# Mutating a minibinder against ribosomal protein bS6

The target is small ribosomal subunit protein bS6 from Alphaproteobacteria.

Target sequence: MALYEHTFIARQDLSTAQAEGLIEHFQQVLTDNGGSVSDTEYWGLKTMAYKINKNRKGHYAYMRSDAPSAAVQEMERLMRLHDDVMRVLTVRVDEHEEGPSAVIQAKNARDERGPRRDRGPRRD

Starting binder: EPSAVELFRRLLESFIHAFQANSSSNDEAAERMLRLMEILLFLLEAIEEGGSEDEDDYDEDDEEFYESEEDLRDQFYLAYDIVMLYLEGFRSQ

In silico complex, binder last:
């Protein structure tokens, strides 16, 4: 048993609901294999640093787990075989943080300071 | 299109500047970023070695981390994107 953080990217042509369904699906895979999931986050449809198959965006998803390594390996195997999952990253951690991830916290801080949303591509 | 090495170097320089400029650094955000940077270094080394050496150190013999070069590259770009999101927030704090 160890603590993990999981991030994956789903195809951009999925709806938000479909992307969130994938998160629930992989939660179930972990719990079916003896793990537990303490938290999940949907980070949104975001631009990727390197495009895949003409796609420049993907749905970013995040989970915190406490699981046997075998359960994580099985979930990752299924993620890599899944038609809608493009990228997977798992990080072992010593402890889970309480509350939203730094990504969500950073988004919230930026939203408080940004007077204009969707201002256009050019900022500088 | 910049290489993985070039992207990582730019990211590392940006992180060092942002981290040093915030002398009091938030413990949770800073620790998370440092862990992600360590993961980026690991993935970058794996990609550079895997390009010509499949069987040396962590290779196919390491079951937990056995992955094709394509998979390692995908993981690197995802980790890079995550660190960029963290740096964006760290600079705004």
């Amino acid at each position: 048993m160890a603590l993990y953080e999981h991030t994956f990217i789903a195809r951009q042509d999925l709806s938000t609901a479909q992307a969130e369904g994938l998160i629930e699906h992989f939660q179930q895979v972990l719990t079916d294999n003896g793990g537990s999931v303490s938290d999940t986050e949907y980070w949104g449809l975001k631009t990727m640093a390197y495009k895949i198959n003409k796609n420049r965006k993907g749905h970013y998803a995040y989970m915190r787990s406490d699981a046997p390594s075998a359960a994580v390996q099985e979930m990752e195997r299924l993620m890599r075989l899944h038609d809608d999952v493009m990228r997977v990253l798992t990080v072992r951690v010593d402890e889970h943080e309480e509350g939203p991830s730094a990504v969500i916290q950073a988004k919230n801080a930026r939203d408080e300071r940004g007077p204009r949303r969707d201002r256009g591509p050019r900022r500088d | 299109e910049p290489s993985a090495v070039e992207l990582f170097r730019r990211l590392l320089e940006s992180f060092i500047h942002a981290f040093q400029a915030n002398s009091s650094s938030n413990d949770e955000a800073a620790e998370r970023m440092l862990r992600l940077m360590e993961i980026l270094l690991f993935l970058l080394e794996a990609i550079e070695e895997g390009g010509s050496e499949d069987e040396d150190d962590y290779d196919e013999d390491d079951e937990e981390f056995y992955e094709s070069e394509e998979d390692l590259r995908d993981q690197f770009y995802l980790a890079y994107d995550i660190v960029m999101l963290y740096l964006e927030g760290f600079r705004s704090q």

All structures and binding effects described here are computed predictions, and none has been measured.

## Helix 3 and the target's sheet

The first mutant, A79->E, is a poorer predicted binder than the start. Binder A79, on helix 3, just grazes target L89, and with glutamate there the binder cannot be placed reliably. A larger, charged side chain probably fits badly beside that leucine. The starting design remains the current lead.

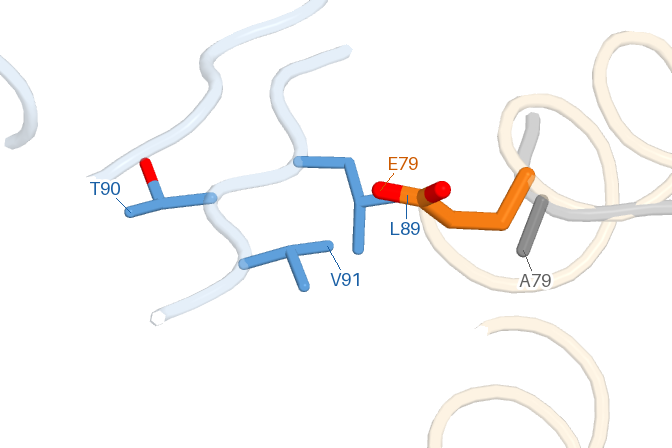
A79->E overlaid on the earlier pose, with the old side chain gray, the new one orange, and target L89, T90 and V91 blue. In every panel, a dashed line is a polar contact in that particular model; a bond that most other predictions lack is treated as absent in the text.

With I82->V + G89->A, both on helix 3, predicted binding is improved. Valine keeps isoleucine's packing against target T7 and W43. Alanine rests on target A102, where glycine only brushed target A106, although binder Q75 loses contact with target L89. Alanine also favors a helix more than glycine does, but either mutation could supply the gain. This mutant becomes the current lead.

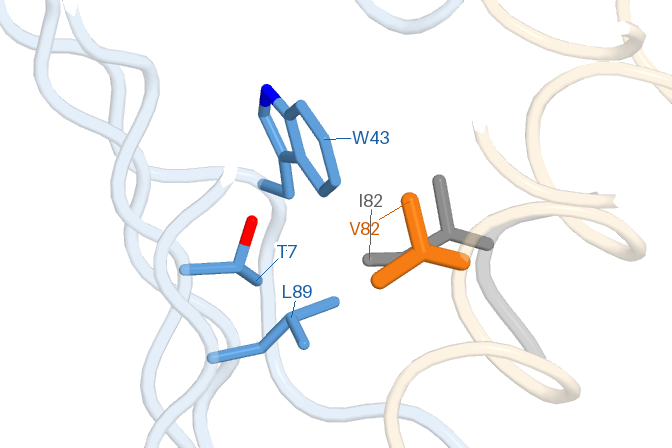
I82->V beside target T7, W43 and L89.

## Helix 2 alongside helix 3

L36->Y gives a far better predicted binder and is carried forward. Leucine on helix 2 scarcely reaches target L89 and V91, whereas tyrosine lies against both and hydrogen-bonds to target E5. Tyrosine seems to suit this mixed patch of sheet, offering a ring to the hydrophobic residues and a hydroxyl to the carboxylate. Elsewhere, binder Q75 regains target L89, and binder D81 loses target M48.

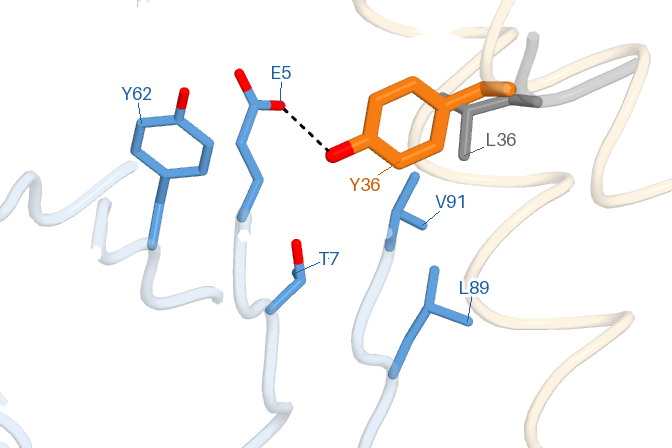
L36->Y with target E5, T7, Y62, L89 and V91.

For Y36->F + Y77->F, predicted binding is greatly reduced, and no dependable pose emerges. Phenylalanine keeps the ring at binder position 36 but cannot hydrogen-bond to target E5, a plausible cause. However, binder Y77, which sits against target Y50 and R87 in the current lead, also loses its hydroxyl, so the two effects cannot be separated.

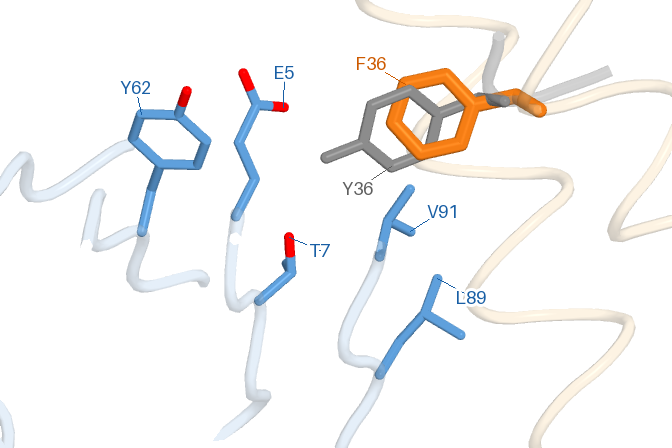
Y36->F among target E5, T7, Y62, L89 and V91.

R35->I + D81->L + Y86->H is a far poorer predicted binder, with no settled placement. In the current lead, binder R35 touches target V91 and hydrogen-bonds to the backbone of target R92, while binder Y86 rests on target A102 and V103. Binder D81 hydrogen-bonds to target Y60 and the backbone of target A49. Isoleucine and leucine side chains cannot form such bonds, and histidine offers less hydrophobic surface, so any of these mutations could contribute.

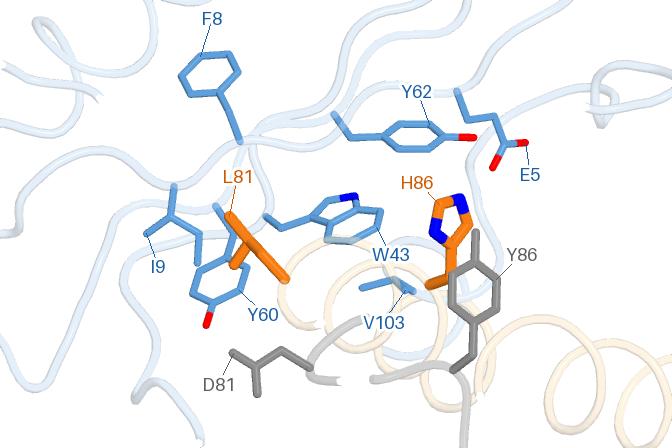
D81->L + Y86->H overlaid on the earlier pose, with target residues including W43, Y60 and V103.

Y36->M sharply reduces predicted binding. Like the original leucine, methionine only skims target L89 and V91 and makes no hydrogen bond to target E5. Binder R32 also loses its packing against target E5 and V93, and new contacts between binder E1 and target Y50 do not compensate. Hydrophobicity alone appears insufficient at position 36.

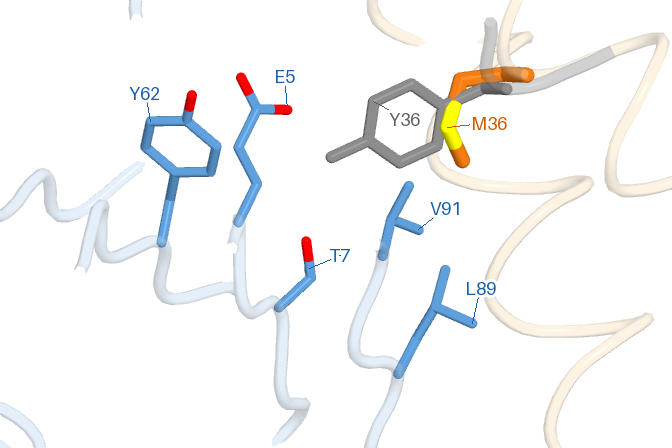
Y36->M with target E5, T7, Y62, L89 and V91.

Predicted binding of R35->T + A89->F + S92->W is much reduced, and its pose is uncertain. Threonine is probably too short for arginine's bond to the backbone of target R92. At the end of helix 3, large rings replace small residues near target A102 and A106 and may crowd that target helix. Without a reliable structure, both explanations are tentative.

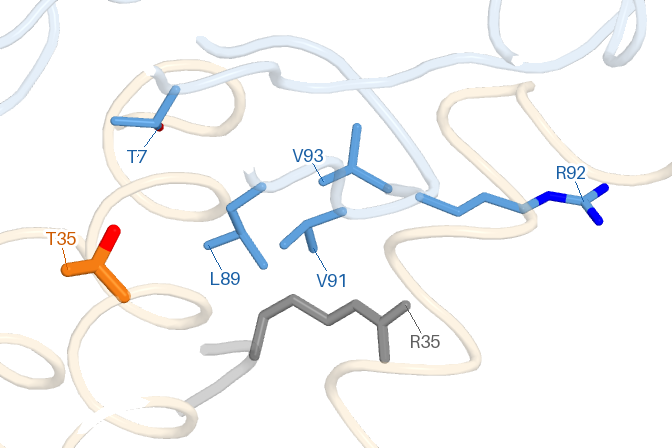
R35->T overlaid on the earlier pose, near target V91, R92 and V93.

## The middle of helix 3 and the interface rim

V82->L leaves predicted binding essentially unchanged. Leucine meets target T7 and W43, just as valine and isoleucine do, so the site seems tolerant of aliphatic shape. Small shifts elsewhere include a new salt bridge from binder D71 to target R80 and lost packing between binder L78 and target Y60. The current lead keeps valine.

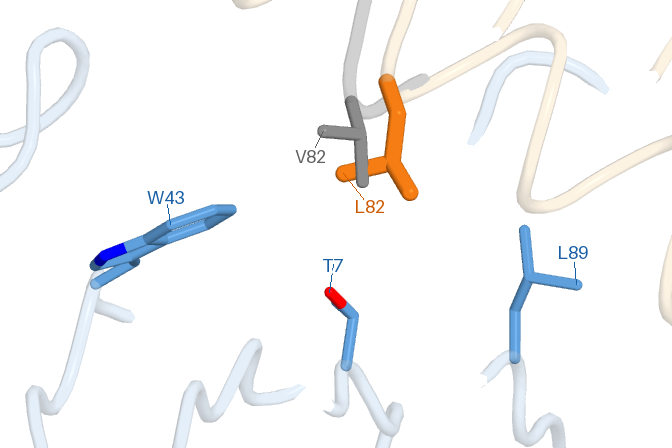
V82->L beside target T7, W43 and L89.

E1->F + A79->D + L85->T makes a much poorer predicted binder that finds no convincing position on the target. Binder E1 only grazes target Y50 in the current lead, but binder L85 lies against target W43, K46 and V103, which the smaller, polar threonine may cover less well. Aspartate also puts a carboxylate beside target L89, echoing A79->E, though its share of the loss is unknown.

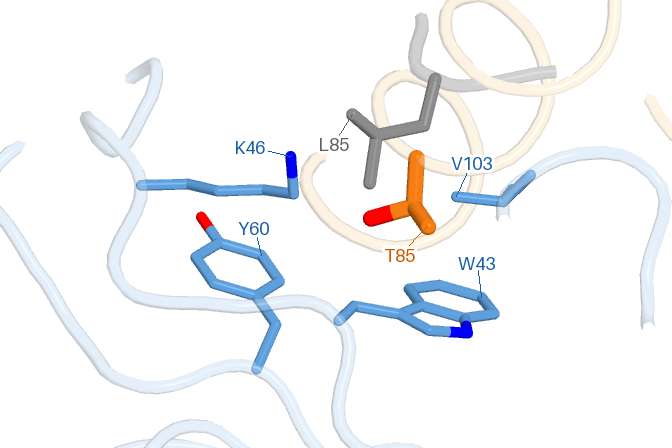
L85->T overlaid on the earlier pose, with target W43, K46, Y60 and V103.

With A29->S + D81->H, predicted binding is strongly reduced and the complex is poorly defined. Binder A29 has only a glancing contact with target A102, so suspicion falls on binder D81, whose hydrogen bonds to target A49 and Y60 a bulkier histidine may not reproduce. Neither mutation is tested alone.

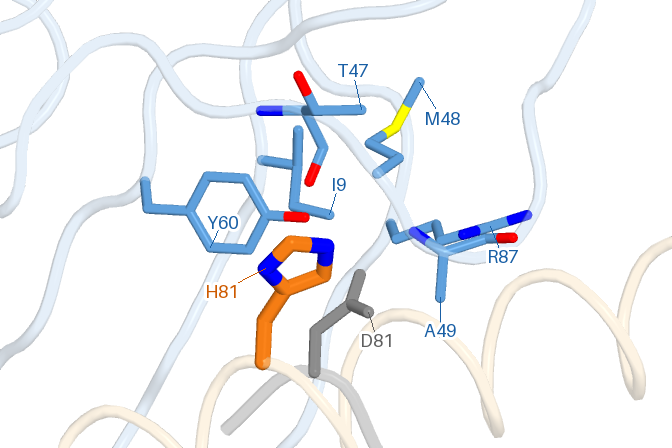
D81->H overlaid on the earlier pose, near target M48, A49 and Y60.

R32->K + D74->S + A79->G improves predicted binding and becomes the current lead. Lysine keeps the salt bridge to target E5 and the contact with target E97, but drops arginine's bond to the backbone of target E95. Serine gives up a salt bridge to target R87, and glycine hardly reaches target L89. These losses do not explain a gain. Helix 3 may settle differently, since binder D81 now meets target M48 and binder Y86 meets target W43. A like-charge approach between binder E31 and target E95 also disappears.

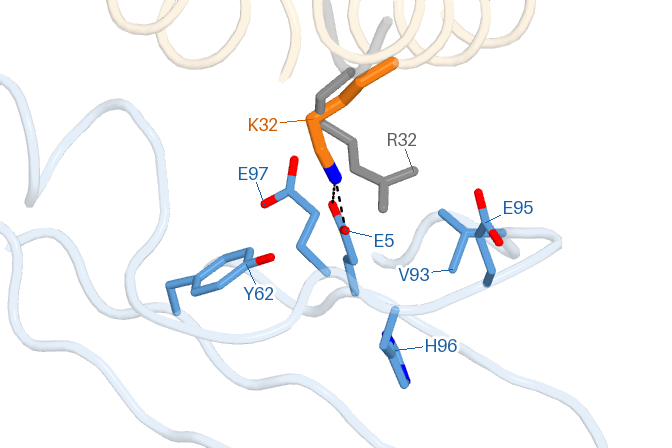
R32->K with target residues including E5, V93, E95 and E97.

## Positions 78 and 86, and the scaffold behind them

L78->Y + A89->V is a far poorer predicted binder, without a trustworthy pose. In the current lead, binder L78 nestles among target T7, F8, I9, Y60, R87, V88 and L89, where tyrosine may be too large. Valine could also contribute, being bulkier than alanine beside target A102 and less suited to a helix.

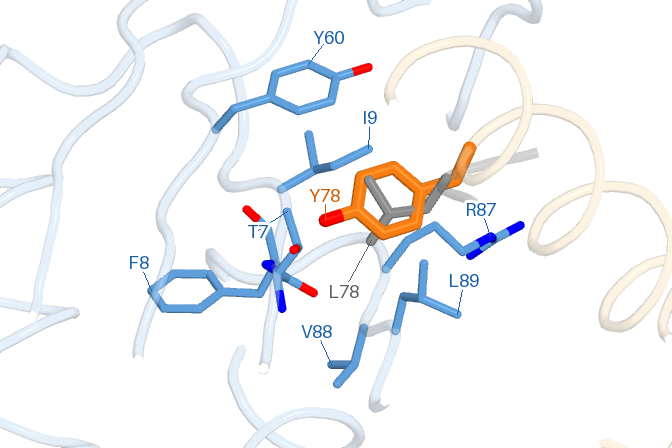
L78->Y among target T7, F8, I9, Y60, R87, V88 and L89.

For E67->D + L78->V + Y86->N, predicted binding is greatly reduced. Each side chain shortens, and each loses contacts. Aspartate, in a binder loop, no longer forms the salt bridge to target R80. Valine retains only target T7, R87 and L89, and asparagine merely skims target W43, A102 and V103. The cost may well be shared.

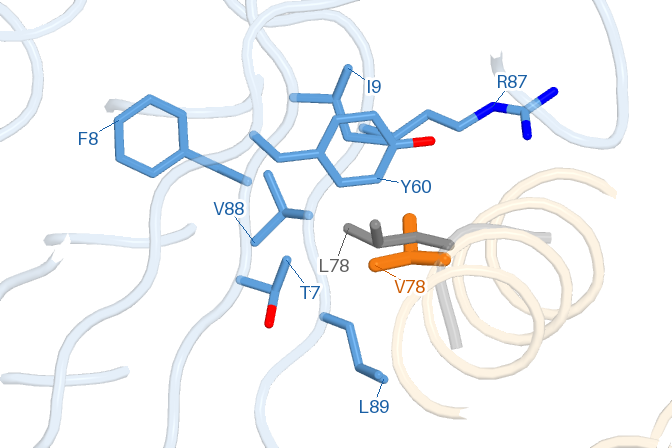
L78->V with target T7, F8, I9, Y60, R87, V88 and L89.

Y86->S, on its own, gives a much poorer predicted binder whose placement is uncertain. Tyrosine spans W43 on the target's sheet and A102 and V103 on a target helix. Serine keeps a hydroxyl but lacks the ring and its reach, which suggests that broad packing is what matters here.

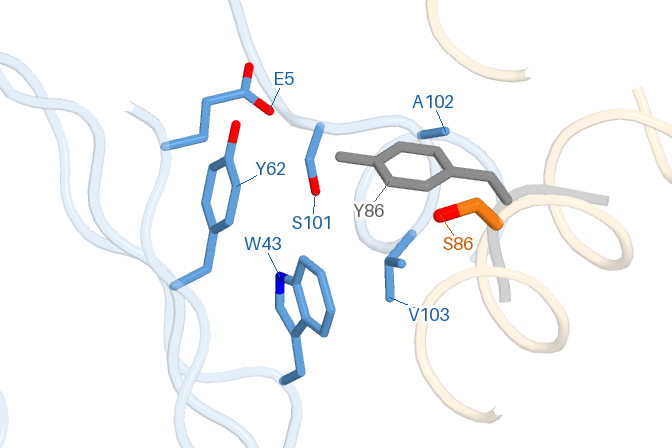
Y86->S near target W43, A102 and V103.

L7->Q + G51->I reduces predicted binding by a wide margin. Neither binder position, on helices 1 and 2 respectively, touches the target consistently before or after, so the contacts do not explain this. An effect on the binder's own fold is possible.

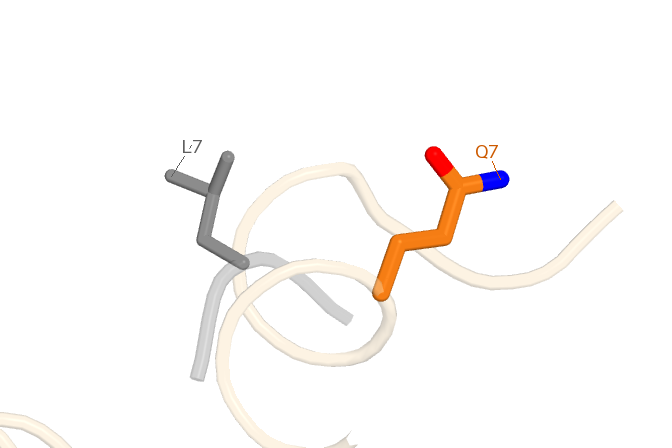
L7->Q with the old binder overlaid on the new pose and no target residue near enough to draw.

With L78->I, predicted binding is much reduced. Isoleucine retains target T7, I9, R87 and L89 but loses F8, Y60 and V88, and binder E1 no longer lies against target Y50. The two side chains have the same volume, so shape is the likely cause: branching next to the backbone appears to fill this site less well.

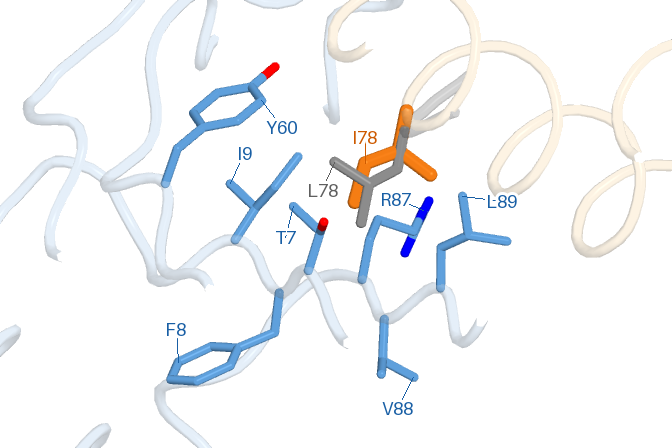
L78->I among target T7, F8, I9, Y60, R87, V88 and L89.

## The interface as a whole

The best design carries R32->K + L36->Y + D74->S + A79->G + I82->V + G89->A and is a far better predicted binder than the start, with a confidently modelled interface.

Final binder: EPSAVELFRRLLESFIHAFQANSSSNDEAAEKMLRYMEILLFLLEAIEEGGSEDEDDYDEDDEEFYESEEDLRSQFYLGYDVVMLYLEAFRSQ

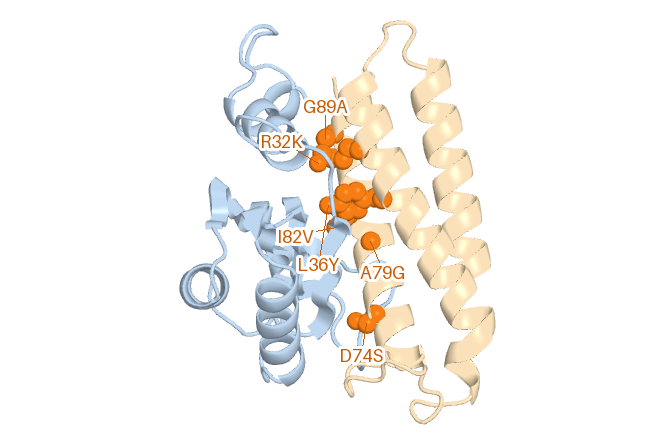
The final complex, with the target pale blue, the binder pale orange, and side chains that differ from the start as orange spheres.

The predictions favor two binder helices that cover the target's sheet with closely fitted hydrophobic side chains, flanked by polar bonds. Single mutations give the clearest evidence at three binder positions. Position 36 prefers tyrosine, which reaches target E5 while covering target L89 and V91. Position 78 prefers leucine, even over its isomer, in the site around target T7, I9 and Y60. Position 86 favors tyrosine's large ring against target W43, A102 and V103.

Binder D81 looks worth keeping for its bonds to target A49 and Y60, as do binder R35 and L85, though that evidence comes from combined mutations. Binder position 82 accepts valine or leucine, position 32 pairs a positive charge with target E5, and positions 79 and 89 are small in every favored design. The predictions argue against an acid at 79, a purely hydrophobic residue at 36, a change of shape at 78 and a short polar side chain at 86.